Engineer: The target is SixA phosphatase family protein, from Ilumatobacter, and the binder is a 77-residue minibinder. Everything discussed here, structures and outcomes alike, is computed by a model rather than measured.
Target sequence: MGKSAEIYLIRHSKAGERRVWNGQDVDRPLSKTGWKQSQAVARRLSKKNITALYASPYVRCMQTLEPLGQLAGLPVQPEQRLFEDEPFEPVLALINEVEDGSVLCSHGDIIPAVINALVRRGMEVETPPDWGKASVWVLRRKGDRITRGKVWPPPVLSAKSTKK
Starting binder: NRRRRLFRRLRRLYRQLYRLVYPGSPPSIDDDDDDDDDEDDVSQFAAFIQMSPYSKSPRYRRLRRRFFRAYRRFRRQ

Here is the predicted structure of the unmutated complex.
């Protein structure tokens, strides 16, 4: 029985600059701003019925979901199909496999490709698109199809905040 | 260096094209940050332009041509 359900597709939050990172790219962590973005995304998503968290095994993707995992009491599960520089088609299969309320975190090359593929397959886009880091695509699933999508733009943060 | 200059040009063209399609709806607020050297964004820019309705305006068409010319150069770097 098809239920009206949401799947969340997130581009990882801001990471440190690629050009100054001297480790492996897979290990490049979130920047200070990226952590603040992830915390804001977590607060908003914690109000939803979140059931599972999947992230590309890259540190920045795992870290993006870490605050939500803590708030929701859910482990962040590494998922190879969400890798950077890989075909996007396995992500379409993953979306069909995951339960309602799942959160998928991936990269700036994958997210737009997946959304474009969903649009070609009939998904109606309800908002201007936004692919910024920490954007959240809210995908409405009906039965075995993704019928609607809207995006929450990246959260607005103060330039410097000492308020906690 | 050449790659960074091409990236900044692509970002500028993307923002111009975005504003023509969605006036009053600026693209992501955090795209102005210095950590925007993240070259994953180039795929984002191209995907947006390919997804957007084909524009009738001469200005949109001119900017789109400039974008894809720079995009091809960026990919060769």
């Amino acid at each position: 029985m098809g239920k009206s359900a949401e799947i969340y597709l997130i581009r990882h939050s801001k990471a440190g600059e690629r050009r100054v990172w001297n480790g492996q790219d897979v290990d490049r962590p979130l920047s200070k701003t990226g952590w603040k973005q992830s915390q804001a995304v977590a607060r908003r998503l914690s109000k939803k019925n979140i059931t599972a968290l999947y992230a590309s095994p890259y540190v920045r993707c795992m870290q993006t979901l870490e605050p939500l995992g803590q708030l929701a009491g859910l482990p962040v599960q590494p998922e190879q199909r969400l890798f950077e520089d890989e075909p996007f088609e396995p992500v379409l299969a993953l979306i069909n496999e995951v339960e309602d309320g799942s959160v998928l975190c991936s990269h700036g090359d994958i997210i737009p490709a997946v959304i474009n593929a969903l649009v070609r397959r009939g998904m109606e886009v309800e908002t201007p698109p936004d692919w910024g880091k920490a954007s959240v695509w809210v995908l409405r699933r009906k039965g075995d199809r993704i019928t609607r999508g809207k995006v929450w733009p990246p959260p607005v943060l103060s330039a410097k905040s000492t308020k906690k | 260096n050449r790659r960074r200059r091409l990236f900044r040009r692509l970002r500028r063209l993307y923002r111009q094209l975005y504003r023509l399609v969605y006036p009053g709806s600026p693209p992501s607020i955090d795209d102005d940050d210095d950590d925007d050297d993240d070259e994953d964004d180039v795929s984002q820019f191209a995907a947006f332009i390919q997804m957007s309705p084909y524009s009738k305006s001469p200005r949109y068409r001119r900017l789109r041509r400039r974008f894809f010319r720079a995009y091809r150069r960026f990919r060769r770097q």

Engineer: The first mutant is S28M/S43D/A47R. In the binder, S28 sits in a loop against the target's P154. S43 and A47 are on helix 2, where S43 has no lasting contact and A47 only grazes P112 and N116. What do the three replacements do?

Analyst: Together they are predicted to be tolerated, with no real change, so the starting design remains the current lead. The binder shifts on the target. M28 and D43 make no lasting contact, and R47 merely brushes the target's A113. Binder D36 gains hydrogen bonds at R18 and R19, while D33 loses its salt bridge with K14 and F48 leaves P129. These gains and losses may offset each other.

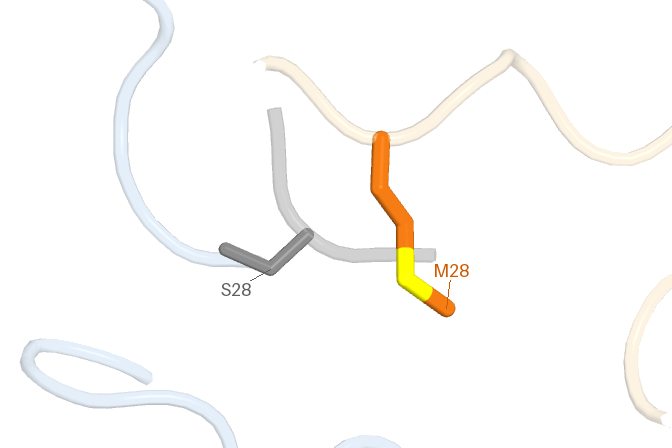
Close-up of S28M, with the old binder laid onto the new pose, the old side chain gray and the new one orange; no target residue, which would be blue, is close enough to be drawn. Throughout, dashed lines are the polar contacts of just the one model drawn; only those that persist from model to model count as bonds in the text.

Engineer: Next is D30P/M51F/S55F, also built on the starting design. D30 is a loop residue lying against the target's K14. M51, on helix 2, rests against N116 and W131, and S55 sits in a loop without lasting contact. How does this mutant fare?

Analyst: It is computed to be favorable, a plain improvement, and becomes the current lead. F51 now reaches the target's N116, V119, P129 and W131, whereas P30 and F55 touch nothing lasting. The pose moves too, and binder D36 takes up a place against K14. A likely contributor is the broad aromatic ring at 51, which suits a largely nonpolar patch, but the three replacements are not separated.

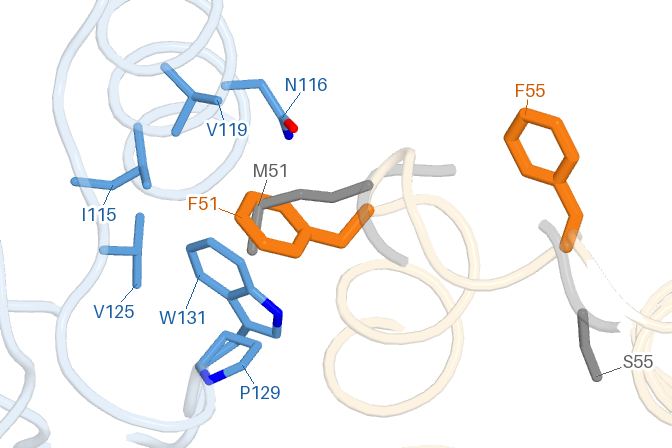
Close-up of M51F and S55F with the target's I115, N116, V119, V125, P129 and W131.

Engineer: On that lead, consider Y18F/K56N. Y18 is on helix 1 and lightly touches the target's P128 and P129. K56 is in a loop, clear of the target. Does losing the tyrosine's hydroxyl matter?

Analyst: The pair is predicted to be advantageous, again by a plain margin, and is carried forward. F18 settles more firmly against the target's P128, and N56 still makes no contact. Phenylalanine keeps the ring but drops a polar group, which probably suits a proline surface. K56N may also contribute, in a way the contacts don't show.

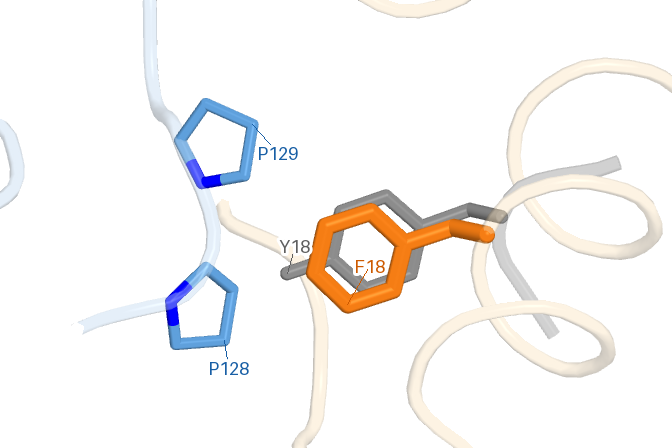
Close-up of Y18F with the target's P128 and P129.

Engineer: What about S28W/D38G/Q44E? S28 now lightly touches the target's D130, P153 and P154. D38, at the start of helix 2, has no lasting contact in this lead. Q44, further along that helix, lies against W131 and G132.

Analyst: This mutant is predicted to be damaging, and severely so; the current lead stays. The model no longer places the complex with confidence, so there are no new contacts to trust. A bulky tryptophan at 28 may be hard to fit, but any of the three replacements could be responsible.

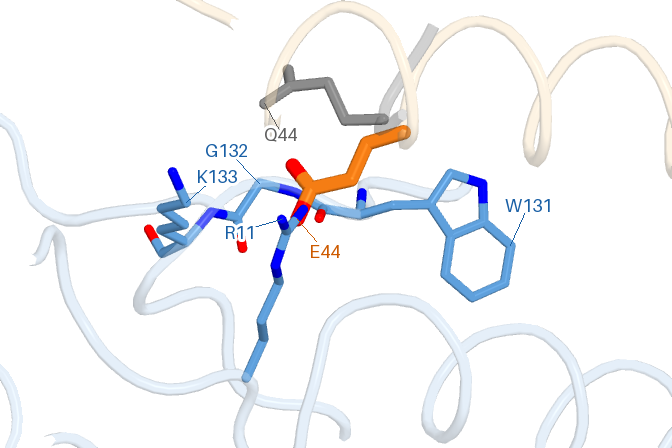
Close-up of Q44E, laid onto the earlier design's pose, with the target's R11, W131, G132 and K133.

Engineer: Then F18L/Q44V. F18 rests against the target's P128 from helix 1, and Q44 covers W131 and G132 from helix 2. Both replacements are nonpolar. Is that enough?

Analyst: By a wide margin, the pair is computed to be unfavorable, and the current lead is unchanged. Once more the predicted placement is too uncertain for contacts to be read. Leucine is greasy but lacks an aromatic ring, and valine lacks glutamine's polar end. Either loss could matter, and this mutant cannot say which does.

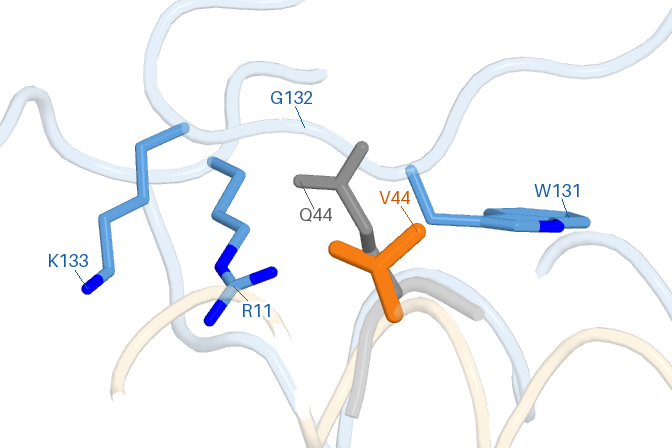
Close-up of Q44V, laid onto the earlier design's pose, with the target's R11, W131, G132 and K133.

Engineer: Y22K/D41G changes two different kinds of contact. Y22, in the loop after helix 1, lies against the target's P128 and P129. D41, on helix 2, forms a salt bridge with K133.

Analyst: The prediction is again strongly damaging, and the lead is kept. No dependable pose emerges. The mutant gives up an aromatic side chain beside two prolines and a negative charge beside a lysine, so a loss on both counts is plausible, though their shares are unknown.

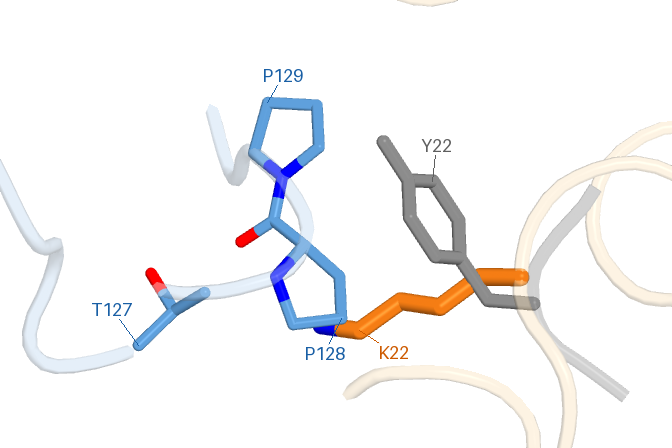
Close-up of Y22K, laid onto the earlier design's pose, with the target's T127, P128 and P129.

Engineer: Now D37I/A47G. D37 is in the acidic loop and just grazes the target's E17. A47, on helix 2, sits against P112 and W131. One replacement removes a charge, the other a small side chain.

Analyst: Together they are computed to be unfavorable, a plain loss, and the current lead holds. I37 has no lasting contact. G47 forms a hydrogen bond to the target's W131 through its own backbone but no longer lies against P112. The pose shifts, bringing binder P27 against P153 and D36 against E17. Those gains evidently don't compensate; glycine's missing side chain may be part of the reason.

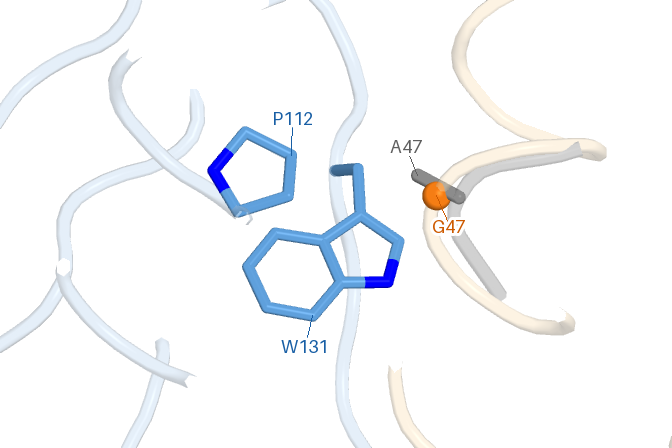
Close-up of A47G with the target's P112 and W131.

Engineer: A46V stands alone. A46 is next door on helix 2 but has no lasting contact with the target. Can a slightly larger nonpolar residue matter there?

Analyst: It is predicted to be advantageous, plainly so, and V46 joins the current lead. Yet V46 doesn't touch the target either, and no other contact changes. The contacts therefore leave the gain unexplained. An effect within the binder itself is possible, but nothing here shows it.

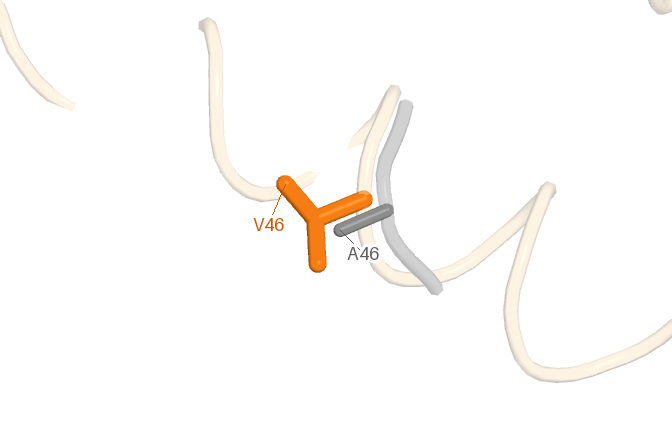
Close-up of A46V, with no target residue close enough to be drawn.

Engineer: S25E/D35E adds one acid and lengthens another. S25, in the loop after helix 1, brushes the target's P128. D35, in the acidic loop, brushes E17.

Analyst: The two are computed to be favorable, another plain step up, and both are carried forward. E25 makes no lasting contact, while E35 only grazes the target's G16 and E17. Nearby, binder P27 comes to rest against D130 and P153, and the backbone of S28 forms a hydrogen bond to D130. The better-seated loop may explain the gain, but which replacement brings it about is unresolved.

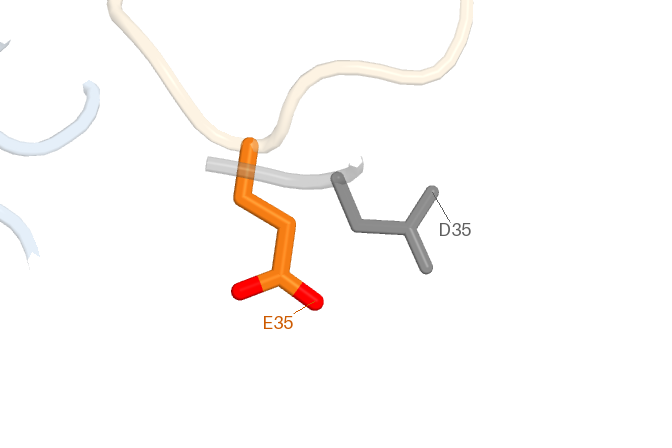
Close-up of D35E, with no target residue close enough to be drawn.

Engineer: D36E/D40Y goes to the heart of the acidic stretch. D36, in the loop, lies against the target's K14, has salt bridges with K14 and K133, and hydrogen-bonds to S31. D40, on helix 2, has salt bridges with R18 and R28, lies against K133, and reaches R11 through a backbone hydrogen bond. What follows from changing both?

Analyst: Surprisingly little: the pair is predicted to be tolerated, leaving the outcome about level and the current lead in place. E36 and Y40 have no lasting contacts, and binder D37 loses its contacts with A15, E17 and R18. In return, D41 forms a salt bridge with the target's R11. That one gain hardly accounts for so many losses, so the contacts don't explain the standstill.

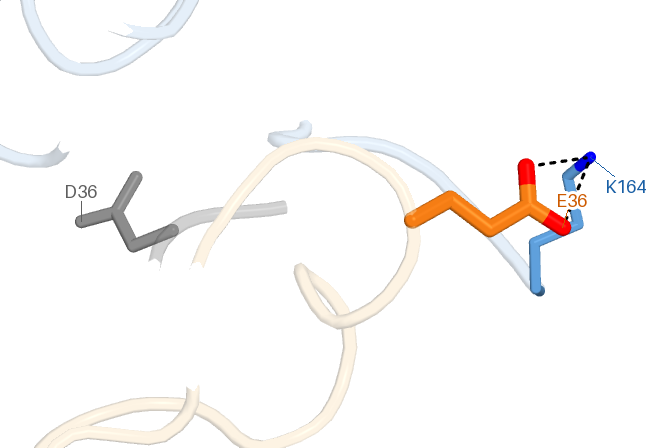
Close-up of D36E, with the old binder laid onto the new pose and the target's K164 drawn.

Engineer: F18L/F51L replaces two aromatics with leucine. F18 rests against the target's P128. F51, on helix 2, spans I115, N116, V119, P129 and W131.

Analyst: The double replacement is predicted to be highly damaging, and the lead remains. L18 only grazes the target's W131, and L51 rests against P112, A113 and N116. The pose shifts as well, moving Y22 from P128 to W131. Leucine is nonpolar but has no ring, so lost aromatic coverage is a reasonable inference, shared between two positions.

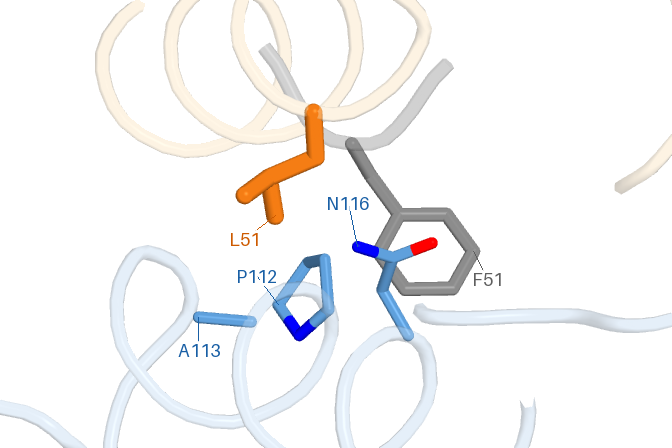
Close-up of F51L, with the old binder laid onto the new pose and the target's P112, A113 and N116.

Engineer: F18P/F48D also alters two phenylalanines. F18 is on helix 1 against the target's P128, and F48 is on helix 2 against P129.

Analyst: This mutant is computed to be very unfavorable, so nothing is carried forward. The model gives no trustworthy placement. Proline tends to disrupt a helix, and aspartate puts a charge where a ring had met a proline. Either change could do harm, and the pair cannot apportion it.

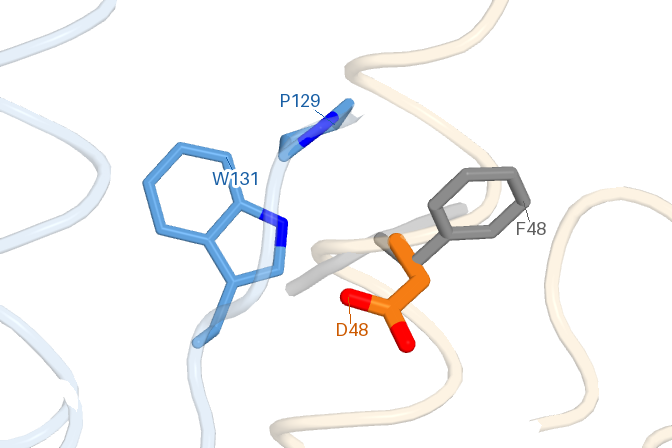
Close-up of F48D with the target's P129 and W131.

Engineer: P53Q is another single replacement. P53 lies towards the end of helix 2 and has no lasting contact with the target.

Analyst: It is predicted to be advantageous, with a plain gain, and Q53 enters the current lead. Q53 itself touches nothing on the target. Binder F51, two residues away, picks up V125 and lets go of N116 and V119. Whether that exchange causes the improvement is unclear; the contacts alone don't settle it.

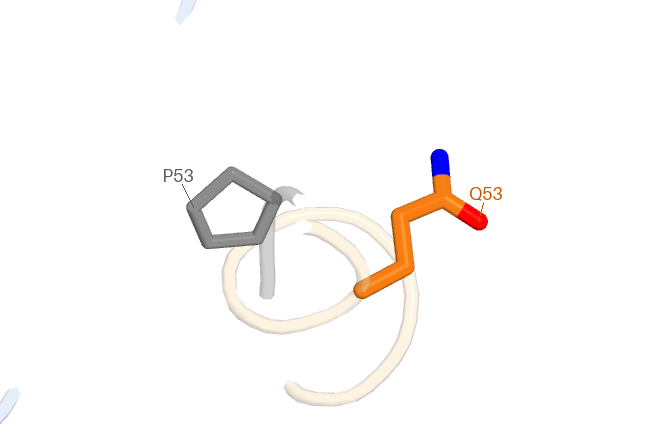
Close-up of P53Q, with no target residue close enough to be drawn.

Engineer: With S28A/A47T, S28 loses its hydroxyl. It currently hydrogen-bonds to the target's D130 through both backbone and side chain, and lies against P154. A47 rests against P112 and W131.

Analyst: The pair is computed to be unfavorable, by a plain margin, and the current lead stands. A28 has no lasting contact, while T47 still meets the target's P112 and W131. Elsewhere, P27 leaves D130 and F51 trades V125 for P112 and N116. Losing serine's polar link to D130 is a plausible cause, though A47T is not excluded.

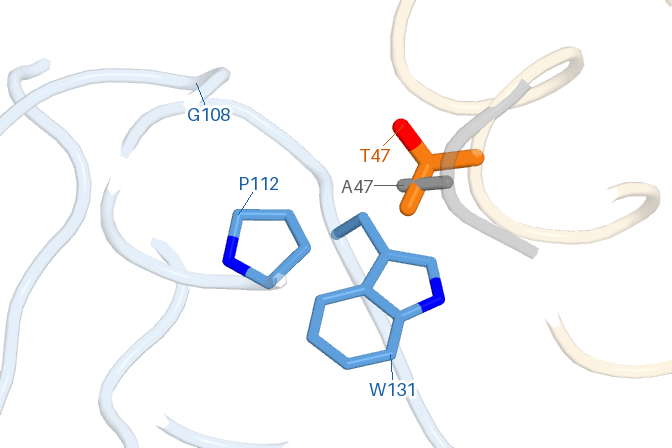
Close-up of A47T with the target's G108, P112 and W131.

Engineer: F48G tests position 48 alone. F48 lies against the target's P129, and glycine takes the whole side chain away.

Analyst: That is predicted to be damaging, a plain setback, and F48 is retained. G48 only brushes the target's W131. Binder D40 gains a salt bridge with K133 and F51 returns to N116 and V119, but F51 loses V125 and R3 loses its contact with R19. Because this is a single replacement, the loss belongs to position 48, probably through the missing ring at P129.

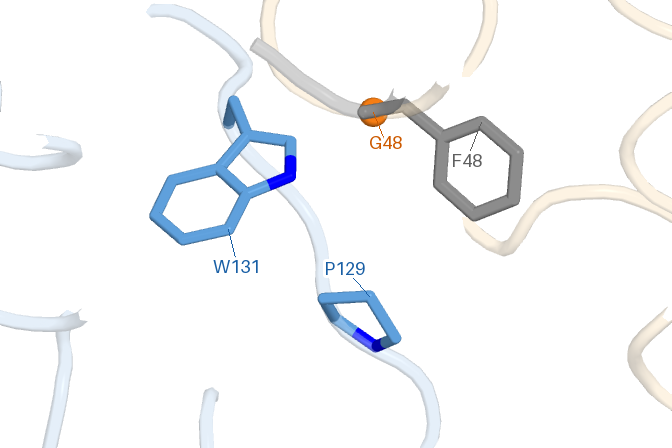
Close-up of F48G with the target's P129 and W131.

Engineer: R3W/Q77W places tryptophan at both ends of the binder. R3, on helix 1, lies against the target's R19 despite their like charges. Q77, the last residue, only grazes R19.

Analyst: The two are computed to be unfavorable, again plainly, and neither is kept. W3 and W77 each touch the target's R19 only lightly. Removing a like charge evidently isn't enough to help here. The loss of R3's closer contact may contribute, but the replacements aren't separated.

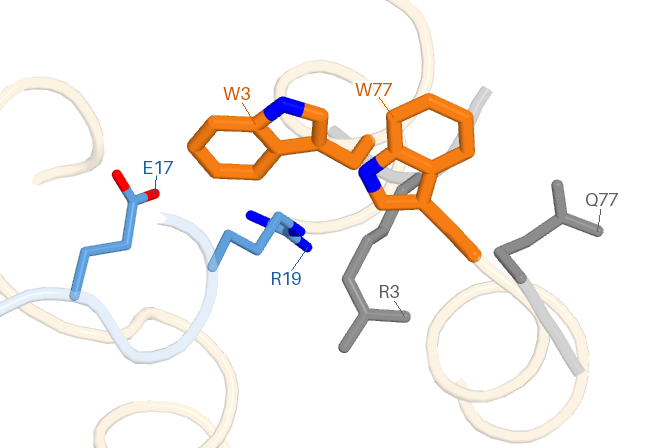
Close-up of R3W and Q77W with the target's E17 and R19.

Engineer: Which design finishes best, and what does it carry?

Analyst: The best is the lead that includes P53Q. Relative to the start it carries Y18F, S25E, D30P, D35E, A46V, M51F, P53Q, S55F and K56N, and it is predicted to be far better than the starting design.
Final binder: NRRRRLFRRLRRLYRQLFRLVYPGEPPSIPDDDDEDDDEDDVSQFVAFIQFSQYFNSPRYRRLRRRFFRAYRRFRRQ

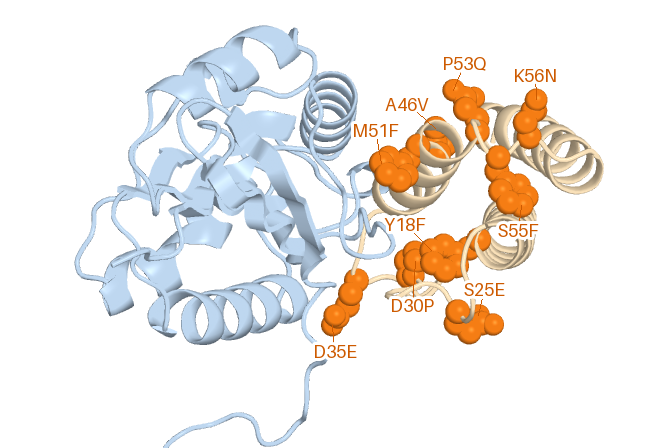
The whole final complex, with the target pale blue, the binder pale orange, and the side chains that differ from the start shown as orange spheres.

Engineer: So what does this target want from a binder?

Analyst: The predictions favor aromatic side chains against its proline-rich surface. Binder F18 and Y22 meet P128, Y22 and F48 meet P129, and F51 covers V125, P129 and W131. At 48, removing the ring is harmful by itself. At 18, leucine and proline appear only in badly failing pairs, so the case for phenylalanine is strong but not isolated. The same caution applies to leucine at 51 and lysine at 22.

Engineer: And the charged side?

Analyst: The target's R11, K14, R18, R28 and K133 favor an acidic stretch, carried in the final binder by D36, D37, D40 and D41. It has some slack, since D36E/D40Y is tolerated. D41G and D37I appear only in losing pairs, so retaining those acids is the cautious choice.

Engineer: What about the smaller positions?

Analyst: Keep serine at 28, where it can hydrogen-bond to the target's D130; alanine and tryptophan there both occur in losing mutants, although methionine is tolerated in the first one. Keep Q44 beside W131 and G132, and small A47 beside P112 and W131, with the same reservation about combined replacements. Valine at 46 and glutamine at 53 help on their own without touching the target, so positions outside the contact surface deserve attention too. Above all, the predictions advise against stripping rings from the proline patch or putting a charge there.